# Fitting a helical minibinder to a DUF3828 domain

The target is a DUF3828 domain-containing protein from Caulobacteraceae: MRGRLILAIGAAMLLAGPAMAQPTVGPADPAAVVAELYKTPAPDPDPSIDDPPEAEGPELYAAGLRALLALDAGRDMNYLDFDWVSGGQDLPEYRDLKIVVLGKTTDTARVRVTFRNFGEARERLIDMVVEDGRWVIEDVYMKAPEKDWLSRRLVANPQD

The starting design is a 94-residue minibinder: MSELERLLEIFEEVYEEKYEEFESEMSEEEKEELEDFYEEVIDSAEEVEEEEGSFSADDLLDIIGEFAEEIENVLIGRIAFIIFQKVLFALFLQ

A model of the two together, with the target as the first chain:
Amino acid sequence: MRGRLILAIGAAMLLAGPAMAQPTVGPADPAAVVAELYKTPAPDPDPSIDDPPEAEGPELYAAGLRALLALDAGRDMNYLDFDWVSGGQDLPEYRDLKIVVLGKTTDTARVRVTFRNFGEARERLIDMVVEDGRWVIEDVYMKAPEKDWLSRRLVANPQD
Amino acid sequence: MSELERLLEIFEEVYEEKYEEFESEMSEEEKEELEDFYEEVIDSAEEVEEEEGSFSADDLLDIIGEFAEEIENVLIGRIAFIIFQKVLFALFLQ
């Protein structure tokens, strides 16, 4: 549900000078897509009722990554056995969250996310593209601490 | 042929294919940056084999992926990522 704003690179640089000035412009903003991933819901007292990820709304992932996620979900034993967003298996506790757009064209963007989760420093580089007029996640480099690409984790057996 | 040579042939073939595909979209400075990426992957792969006595597909993907994520130029970073994915699929998806 995101689009691209290449013409505003100069203006976006001015508007992005204060990085906190990335308000929700609507679904056309890659930083807003990423920020939604890191909105930790208030601890849900009934996590057993697993609603679809409504915070993600329309399709979150590019078609290629979505297919890899489905491939892995269909395995007898998933290769991805943690939440790539937080890097953990428990409900996250994000601190010091920073979301920075490193670069953007009309139809691609790279977004850096840094945070602490339960005191552990974590970093994601999220590569995004426009599909069907929406910014979606094409892949993620889980730079710290995993040093692994999400796509690679989904296709290469981690036990090897 | 050694495993290093086999793996680097795969990387080189993908690299050359993508270089040609994107050549008209790159400035001369951007071409140099992509060429530097190529050379760093080759050099690092050779260093890993020398230091560890072996070289694997996982080593290659680690190297490509680490250099690809370090690229700040958006176009070149995207090309390096495409190279990473195509190599990944050649090695792990048939």

The binder sits on the target through helices 3 and 4. Helix 3 pairs Asp58 and Asp62 with target Arg152, and Glu69 with target Lys143. Helix 4 crosses the target's strands, where binder Arg78 meets target Glu138, and lays hydrophobic side chains along target Trp149 through Ala156. All structures and binding effects here are computed, not measured, and may be mistaken.

## Helix 4 and the surroundings of target Arg152

The first candidate combines p.Gly77Asp and p.Phe92Tyr. Binder Gly77 grazes target Arg110, and Phe92 rests against target Ala156. According to the prediction, the pair weakens the binder's hold. No reliable pose emerges, so neither the added charge nor the added hydroxyl can be singled out.

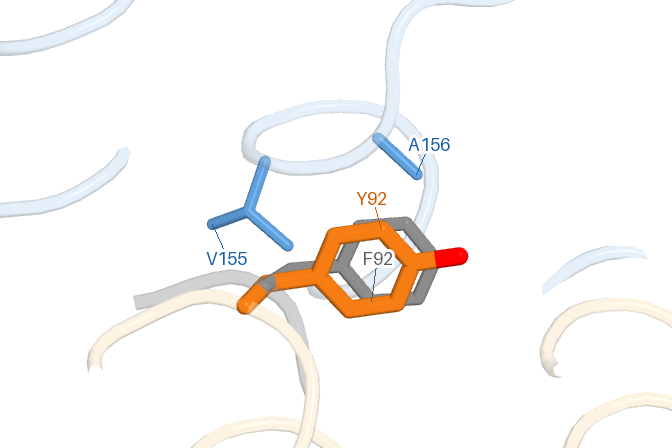
The p.Phe92Tyr variant is overlaid on the earlier pose near target Val155 and Ala156, with the old side chain gray, the new orange and target residues blue. The close-ups each come from a single predicted structure, whose polar contacts are dashed; the discussion ignores those that don't recur across predictions.

Next come p.Leu61Arg and p.Phe92Met, at binder residues touching target Arg152 and Ala156, respectively. Predicted binding drops sharply. The placement is uncertain, though repulsion between the new arginine and target Arg152 is plausible.

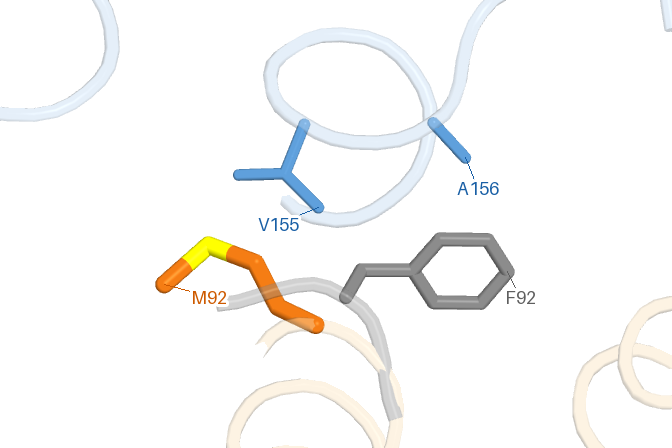
The p.Phe92Met variant is overlaid on the earlier pose beside target Val155 and Ala156.

The substitution p.Phe84Trp enlarges a ring lying against target Trp149 and Arg152. It seems to hurt modelled binding. Without a dependable pose, crowding by the larger indole is only an inference.

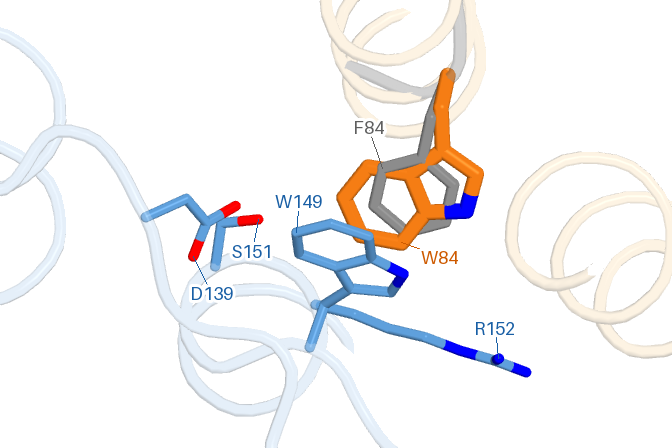
The p.Phe84Trp substitution appears with target Asp139, Trp149 and Arg152.

Another candidate shrinks that ring with p.Phe84Ser, while p.Asp62Ile replaces a salt-bridge partner of target Arg152. Predicted engagement is reduced relative to the current lead. The docking is unresolved, and losing either the charge or the hydrophobic surface could be responsible.

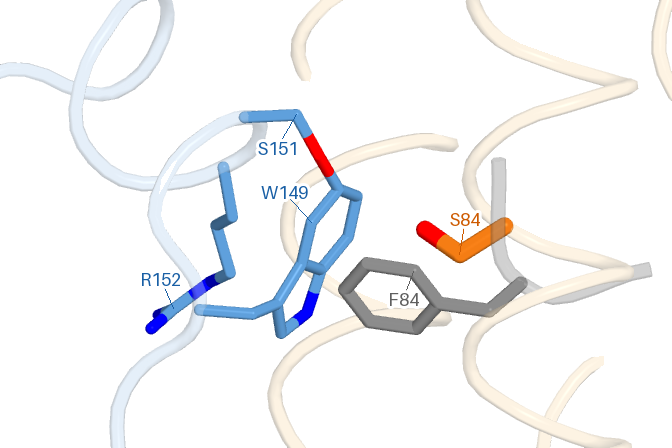
The p.Phe84Ser substitution is shown near target Trp149, Ser151 and Arg152.

Position 84 changes again in p.Phe84Leu, paired with p.Arg78Thr. Binder Arg78 lies against target Thr108 and bridges to Glu138. This candidate is predicted to underperform the current lead. Its pose is unsettled, but threonine has neither arginine's reach nor its charge.

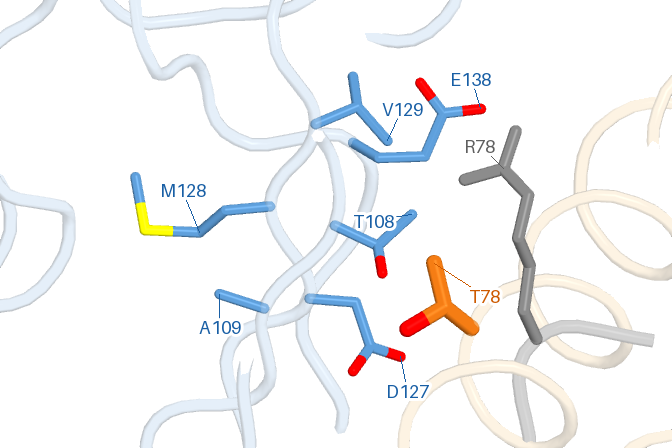
The p.Arg78Thr substitution is drawn with target Thr108, Val129 and Glu138.

Now p.Phe84Met accompanies p.Gln85Arg, whose original glutamine only brushes target Glu138, Asp139 and Ser151. Predicted affinity improves, and this becomes the current lead. Met84 keeps contact with target Trp149 and Arg85 forms a salt bridge with target Glu138, although binder Ile71 loses its backbone hydrogen bond to target Arg110. A flexible hydrophobe and a positive charge beside an acidic patch may both contribute.

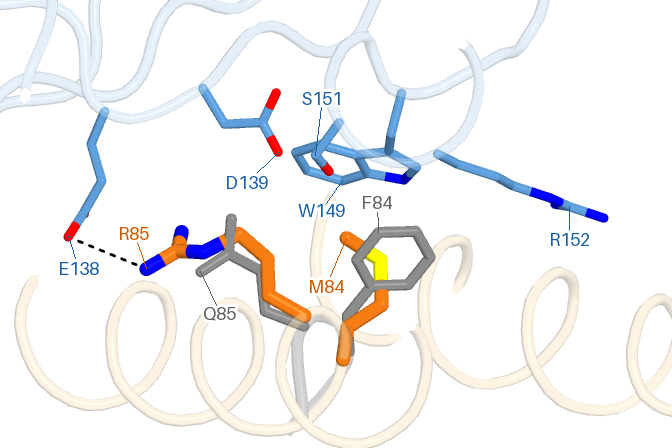
The p.Phe84Met and p.Gln85Arg substitutions appear with target Glu138, Asp139 and Trp149.

## Helix 3 and the target's strands

The substitution p.Asp58Glu lengthens an acid that pairs with target Arg152. The prediction is a poorer hold on the target. Glu58 scarcely reaches the arginine, and contacts along helix 4 rearrange. The salt bridge apparently depends on side-chain length as well as charge.

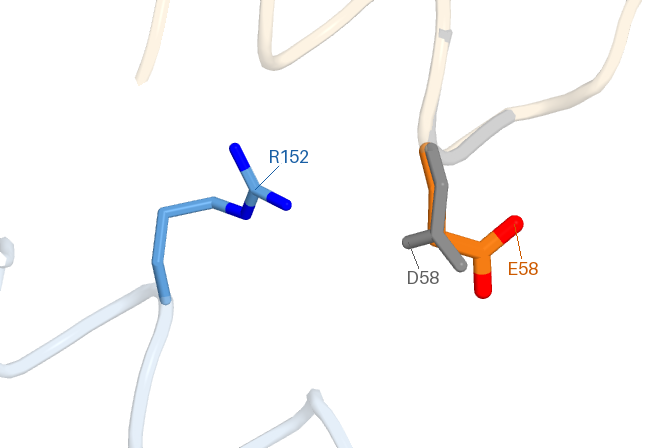
The p.Asp58Glu substitution is shown at target Arg152, with the old binder overlaid on the new pose.

The next candidate carries p.Glu69Arg and p.Arg78Asn. Binder Glu69 touches target Tyr141 and pairs with Lys143, while Arg78 contacts target Thr108, Val129 and Glu138. Computed binding falls steeply. No trustworthy pose results, but both substitutions remove salt-bridge partners, and Arg69 could repel the target's lysine.

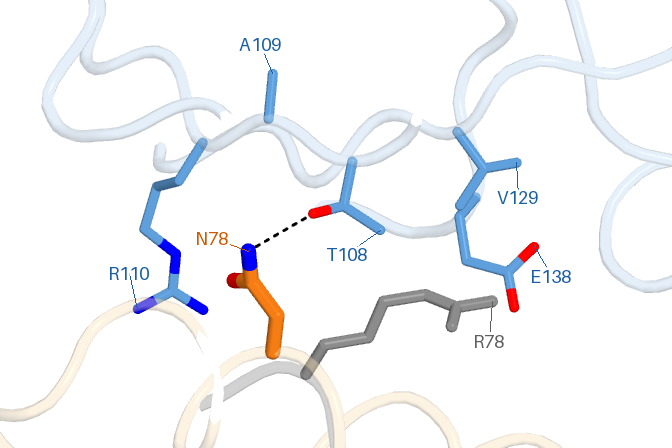
The p.Arg78Asn substitution is drawn with target Thr108, Val129 and Glu138.

Alone, p.Glu69Ala trims the same glutamate beside target Tyr141 and Lys143. It seems to help predicted binding and is carried forward. Ala69 keeps the tyrosine contact without the salt bridge, binder Gly65 gains a backbone hydrogen bond to target Trp149, and Phe81 gains contact with target Glu138. A compact residue may let the helix settle better, outweighing the lost charge pair.

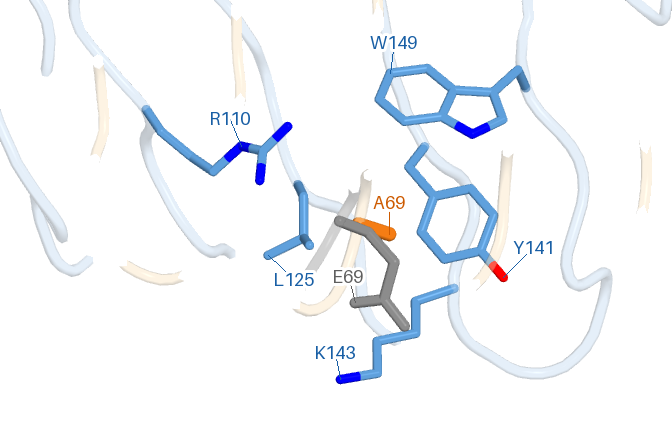
The p.Glu69Ala substitution appears with target Tyr141, Lys143 and Trp149.

Then p.Ala69Ile enlarges the residue against target Tyr141, and p.Gly77Asp places an acid near target Arg110. Modelled engagement is greatly reduced. Ile69 still touches the tyrosine and Asp77 forms a salt bridge with the arginine, but the pose shifts and Gly65 loses its bond to target Trp149. Added bulk at either position may displace the binder.

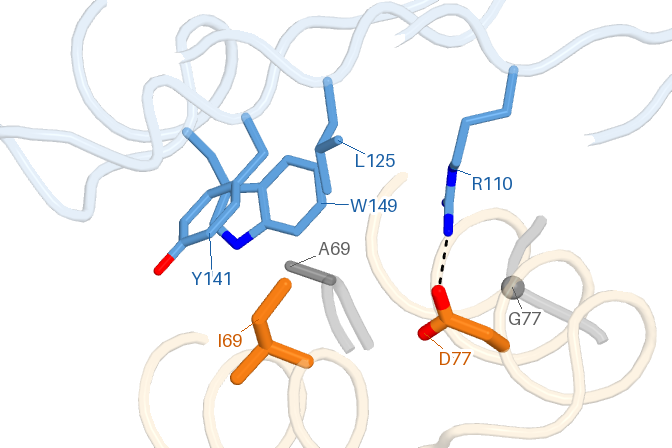
The p.Ala69Ile and p.Gly77Asp substitutions are shown with target Arg110, Tyr141 and Trp149.

## Along helix 4 and beside target Trp149

The pair p.Gly77Gln and p.Arg78Tyr alters neighbors facing target Arg110 and the Thr108–Glu138 patch, respectively. This candidate is predicted to fall far short of the current lead. Its position cannot be established, though tyrosine cannot replace arginine's salt bridge, and glutamine needs more room than glycine.

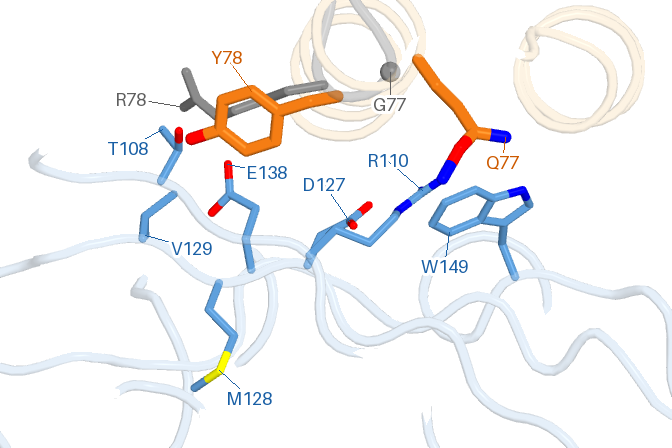
The p.Gly77Gln and p.Arg78Tyr substitutions appear with target Thr108, Arg110 and Glu138.

In p.Arg78Phe with p.Phe92Ile, the substitutions replace the partner of target Glu138 and the ring against target Ala156. Expected affinity worsens greatly. Again there is no credible pose, and either the missing charge or the smaller hydrophobe could matter.

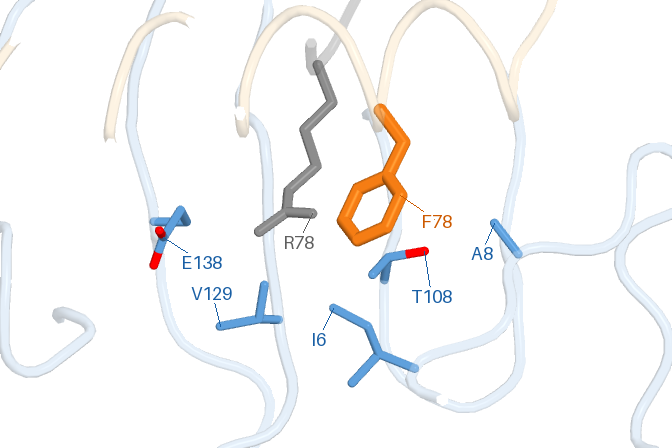
The p.Arg78Phe substitution is drawn near target Thr108, Val129 and Glu138.

Next, p.Glu66Lys reverses a charge that skims target Tyr141, and p.Leu88Ile reshapes a residue against target Ser151, Arg152 and Val155. According to the prediction, the hold becomes much weaker. Lys66 finds no lasting partner, Ile88 loses target Arg152, and binder Phe92 moves from target Ala156 to Val155. Isoleucine's branching near the backbone may fit poorly, although the charge reversal could also contribute.

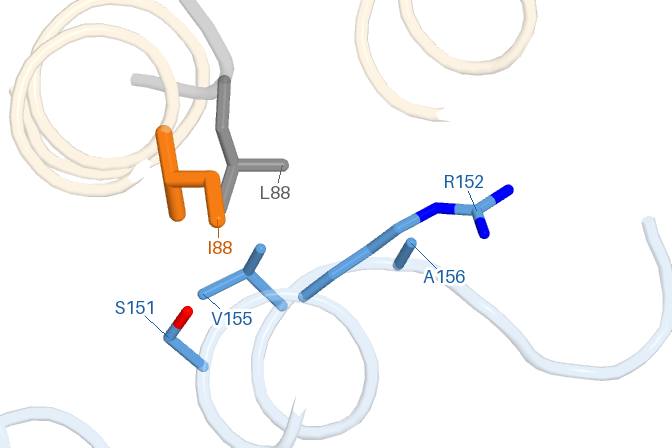
The p.Leu88Ile substitution is shown with target Ser151, Arg152 and Val155.

The following candidate joins p.Gly65Met, at the backbone bond to target Trp149, with p.Arg78Leu, at the salt bridge to target Glu138. Predicted binding drops heavily. The arrangement is uncertain, but methionine may obstruct a close approach, and leucine offers the glutamate no charge.

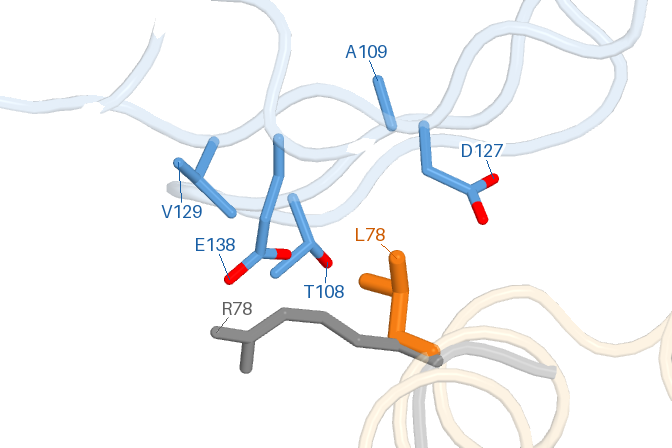
The p.Arg78Leu variant is overlaid on the earlier pose near target Thr108, Val129 and Glu138.

Now p.Glu20Ala changes a helix 1 residue with no persistent target contact, and p.Ala68Val enlarges one whose backbone bonds to target Arg110. The pair seems to help modelled binding greatly and becomes the current lead. Binder Val68 keeps that bond and reaches target Trp149. Arg85 trades its salt bridge with target Glu138 for one with Asp139, also bonding to the Glu138 backbone and touching Ser151. Ala20 stays off the interface, so valine's added packing is the likelier cause, though it is not tested alone.

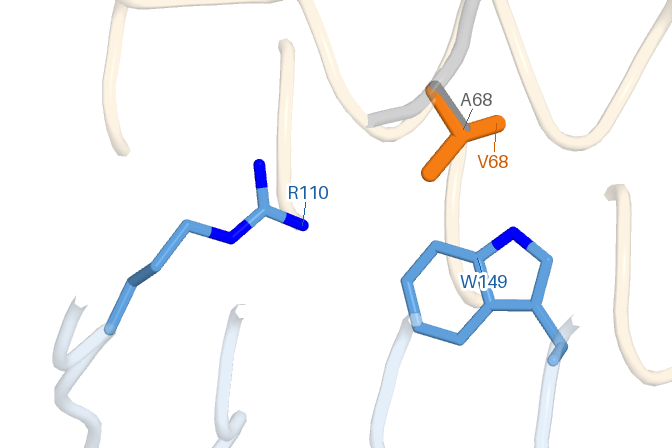
The p.Ala68Val substitution appears with target Arg110 and Trp149.

## The surface around target Asp139 and Trp149

The substitution p.Ala69Pro alters a residue touching target Arg110 and Tyr141, while p.Phe81Asn replaces a ring against target Glu138, Asp139 and Trp149. Predicted engagement improves, and both are carried forward. Pro69 adds contact with target Trp149, and Asn81 hydrogen-bonds to target Asp139. Binder Val74 and Arg78 extend their contacts on the strands, while Val68 and Arg85 give up polar bonds. Proline's compact ring may suit the aromatic surface, and asparagine the acidic one, but their shares cannot be separated.

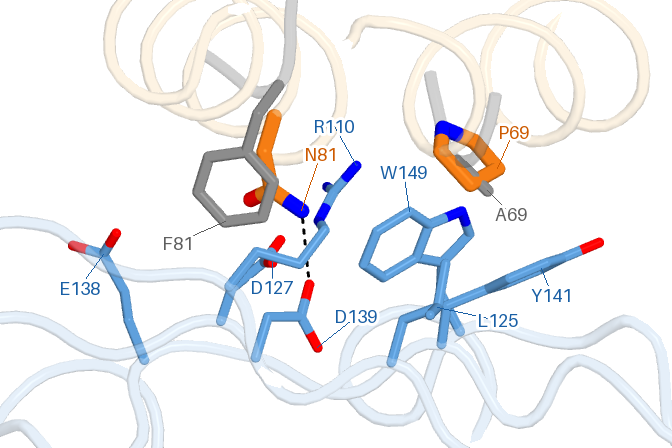
The p.Ala69Pro and p.Phe81Asn substitutions are shown with target Asp139, Tyr141 and Trp149.

Another candidate combines p.Gly65Arg, at the backbone bond to target Trp149, with p.Leu93Tyr, against target Val155. It is predicted to underperform the current lead by a wide margin. Tyr93 gains hydrogen bonds to target Arg75 and the Val155 backbone. Arg65 pairs with target Asp148 but presses against the like-charged Arg152, which loses its contacts with binder Asp58, Leu61 and Asp62. That disruption probably outweighs the new bonds.

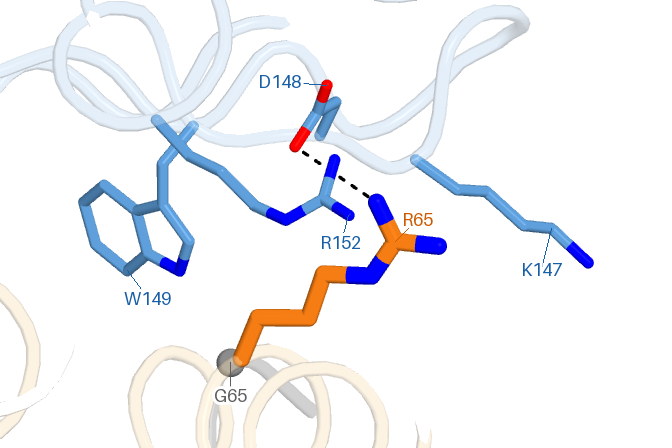
The p.Gly65Arg substitution is drawn with target Asp148, Trp149 and Arg152.

## What the target asks of a binder

The best design carries p.Glu20Ala, p.Ala68Val, p.Glu69Pro, p.Phe81Asn, p.Phe84Met and p.Gln85Arg. Its modelled interface is confident, and its predicted binding is far better than the starting design's.

Its sequence is: MSELERLLEIFEEVYEEKYAEFESEMSEEEKEELEDFYEEVIDSAEEVEEEEGSFSADDLLDIIGEFVPEIENVLIGRIANIIMRKVLFALFLQ

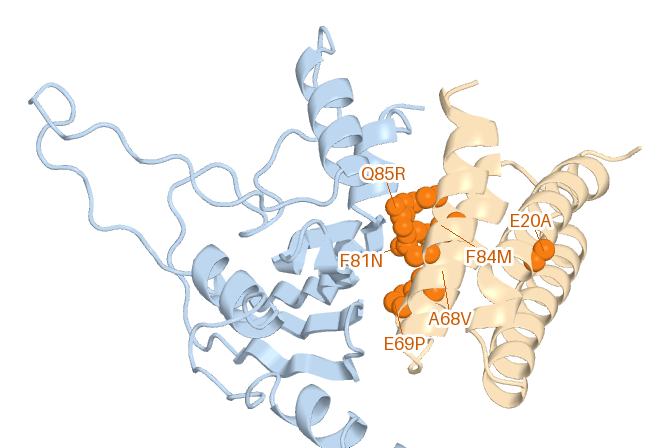
The whole final complex shows the target in pale blue, the binder in pale orange and the substituted side chains as orange spheres.

On helix 3, the predictions favor Asp58 and Asp62 flanking Leu61 to hold target Arg152. They favor glycine at binder position 65 and compact nonpolar residues at 68 and 69, which join Met84 around target Trp149. Binder Glu70 supplies the salt bridge to target Lys143.

On helix 4, they favor Val74 against the strands, Arg78 and Arg85 paired with target Glu138, and a polar Asn81 facing target Asp139. Hydrophobic Leu88, Phe89, Phe92 and Leu93 cover the region around target Val155 and Ala156.

The predictions discourage a longer acid at binder position 58, tryptophan at 84, and positive charge beside target Arg152. Replacing Gly65, Gly77, Arg78 or Phe92 also fares poorly, though only paired substitutions support this. New salt bridges appear to be of little value when they come with a disturbed fit around target Trp149 and Arg152.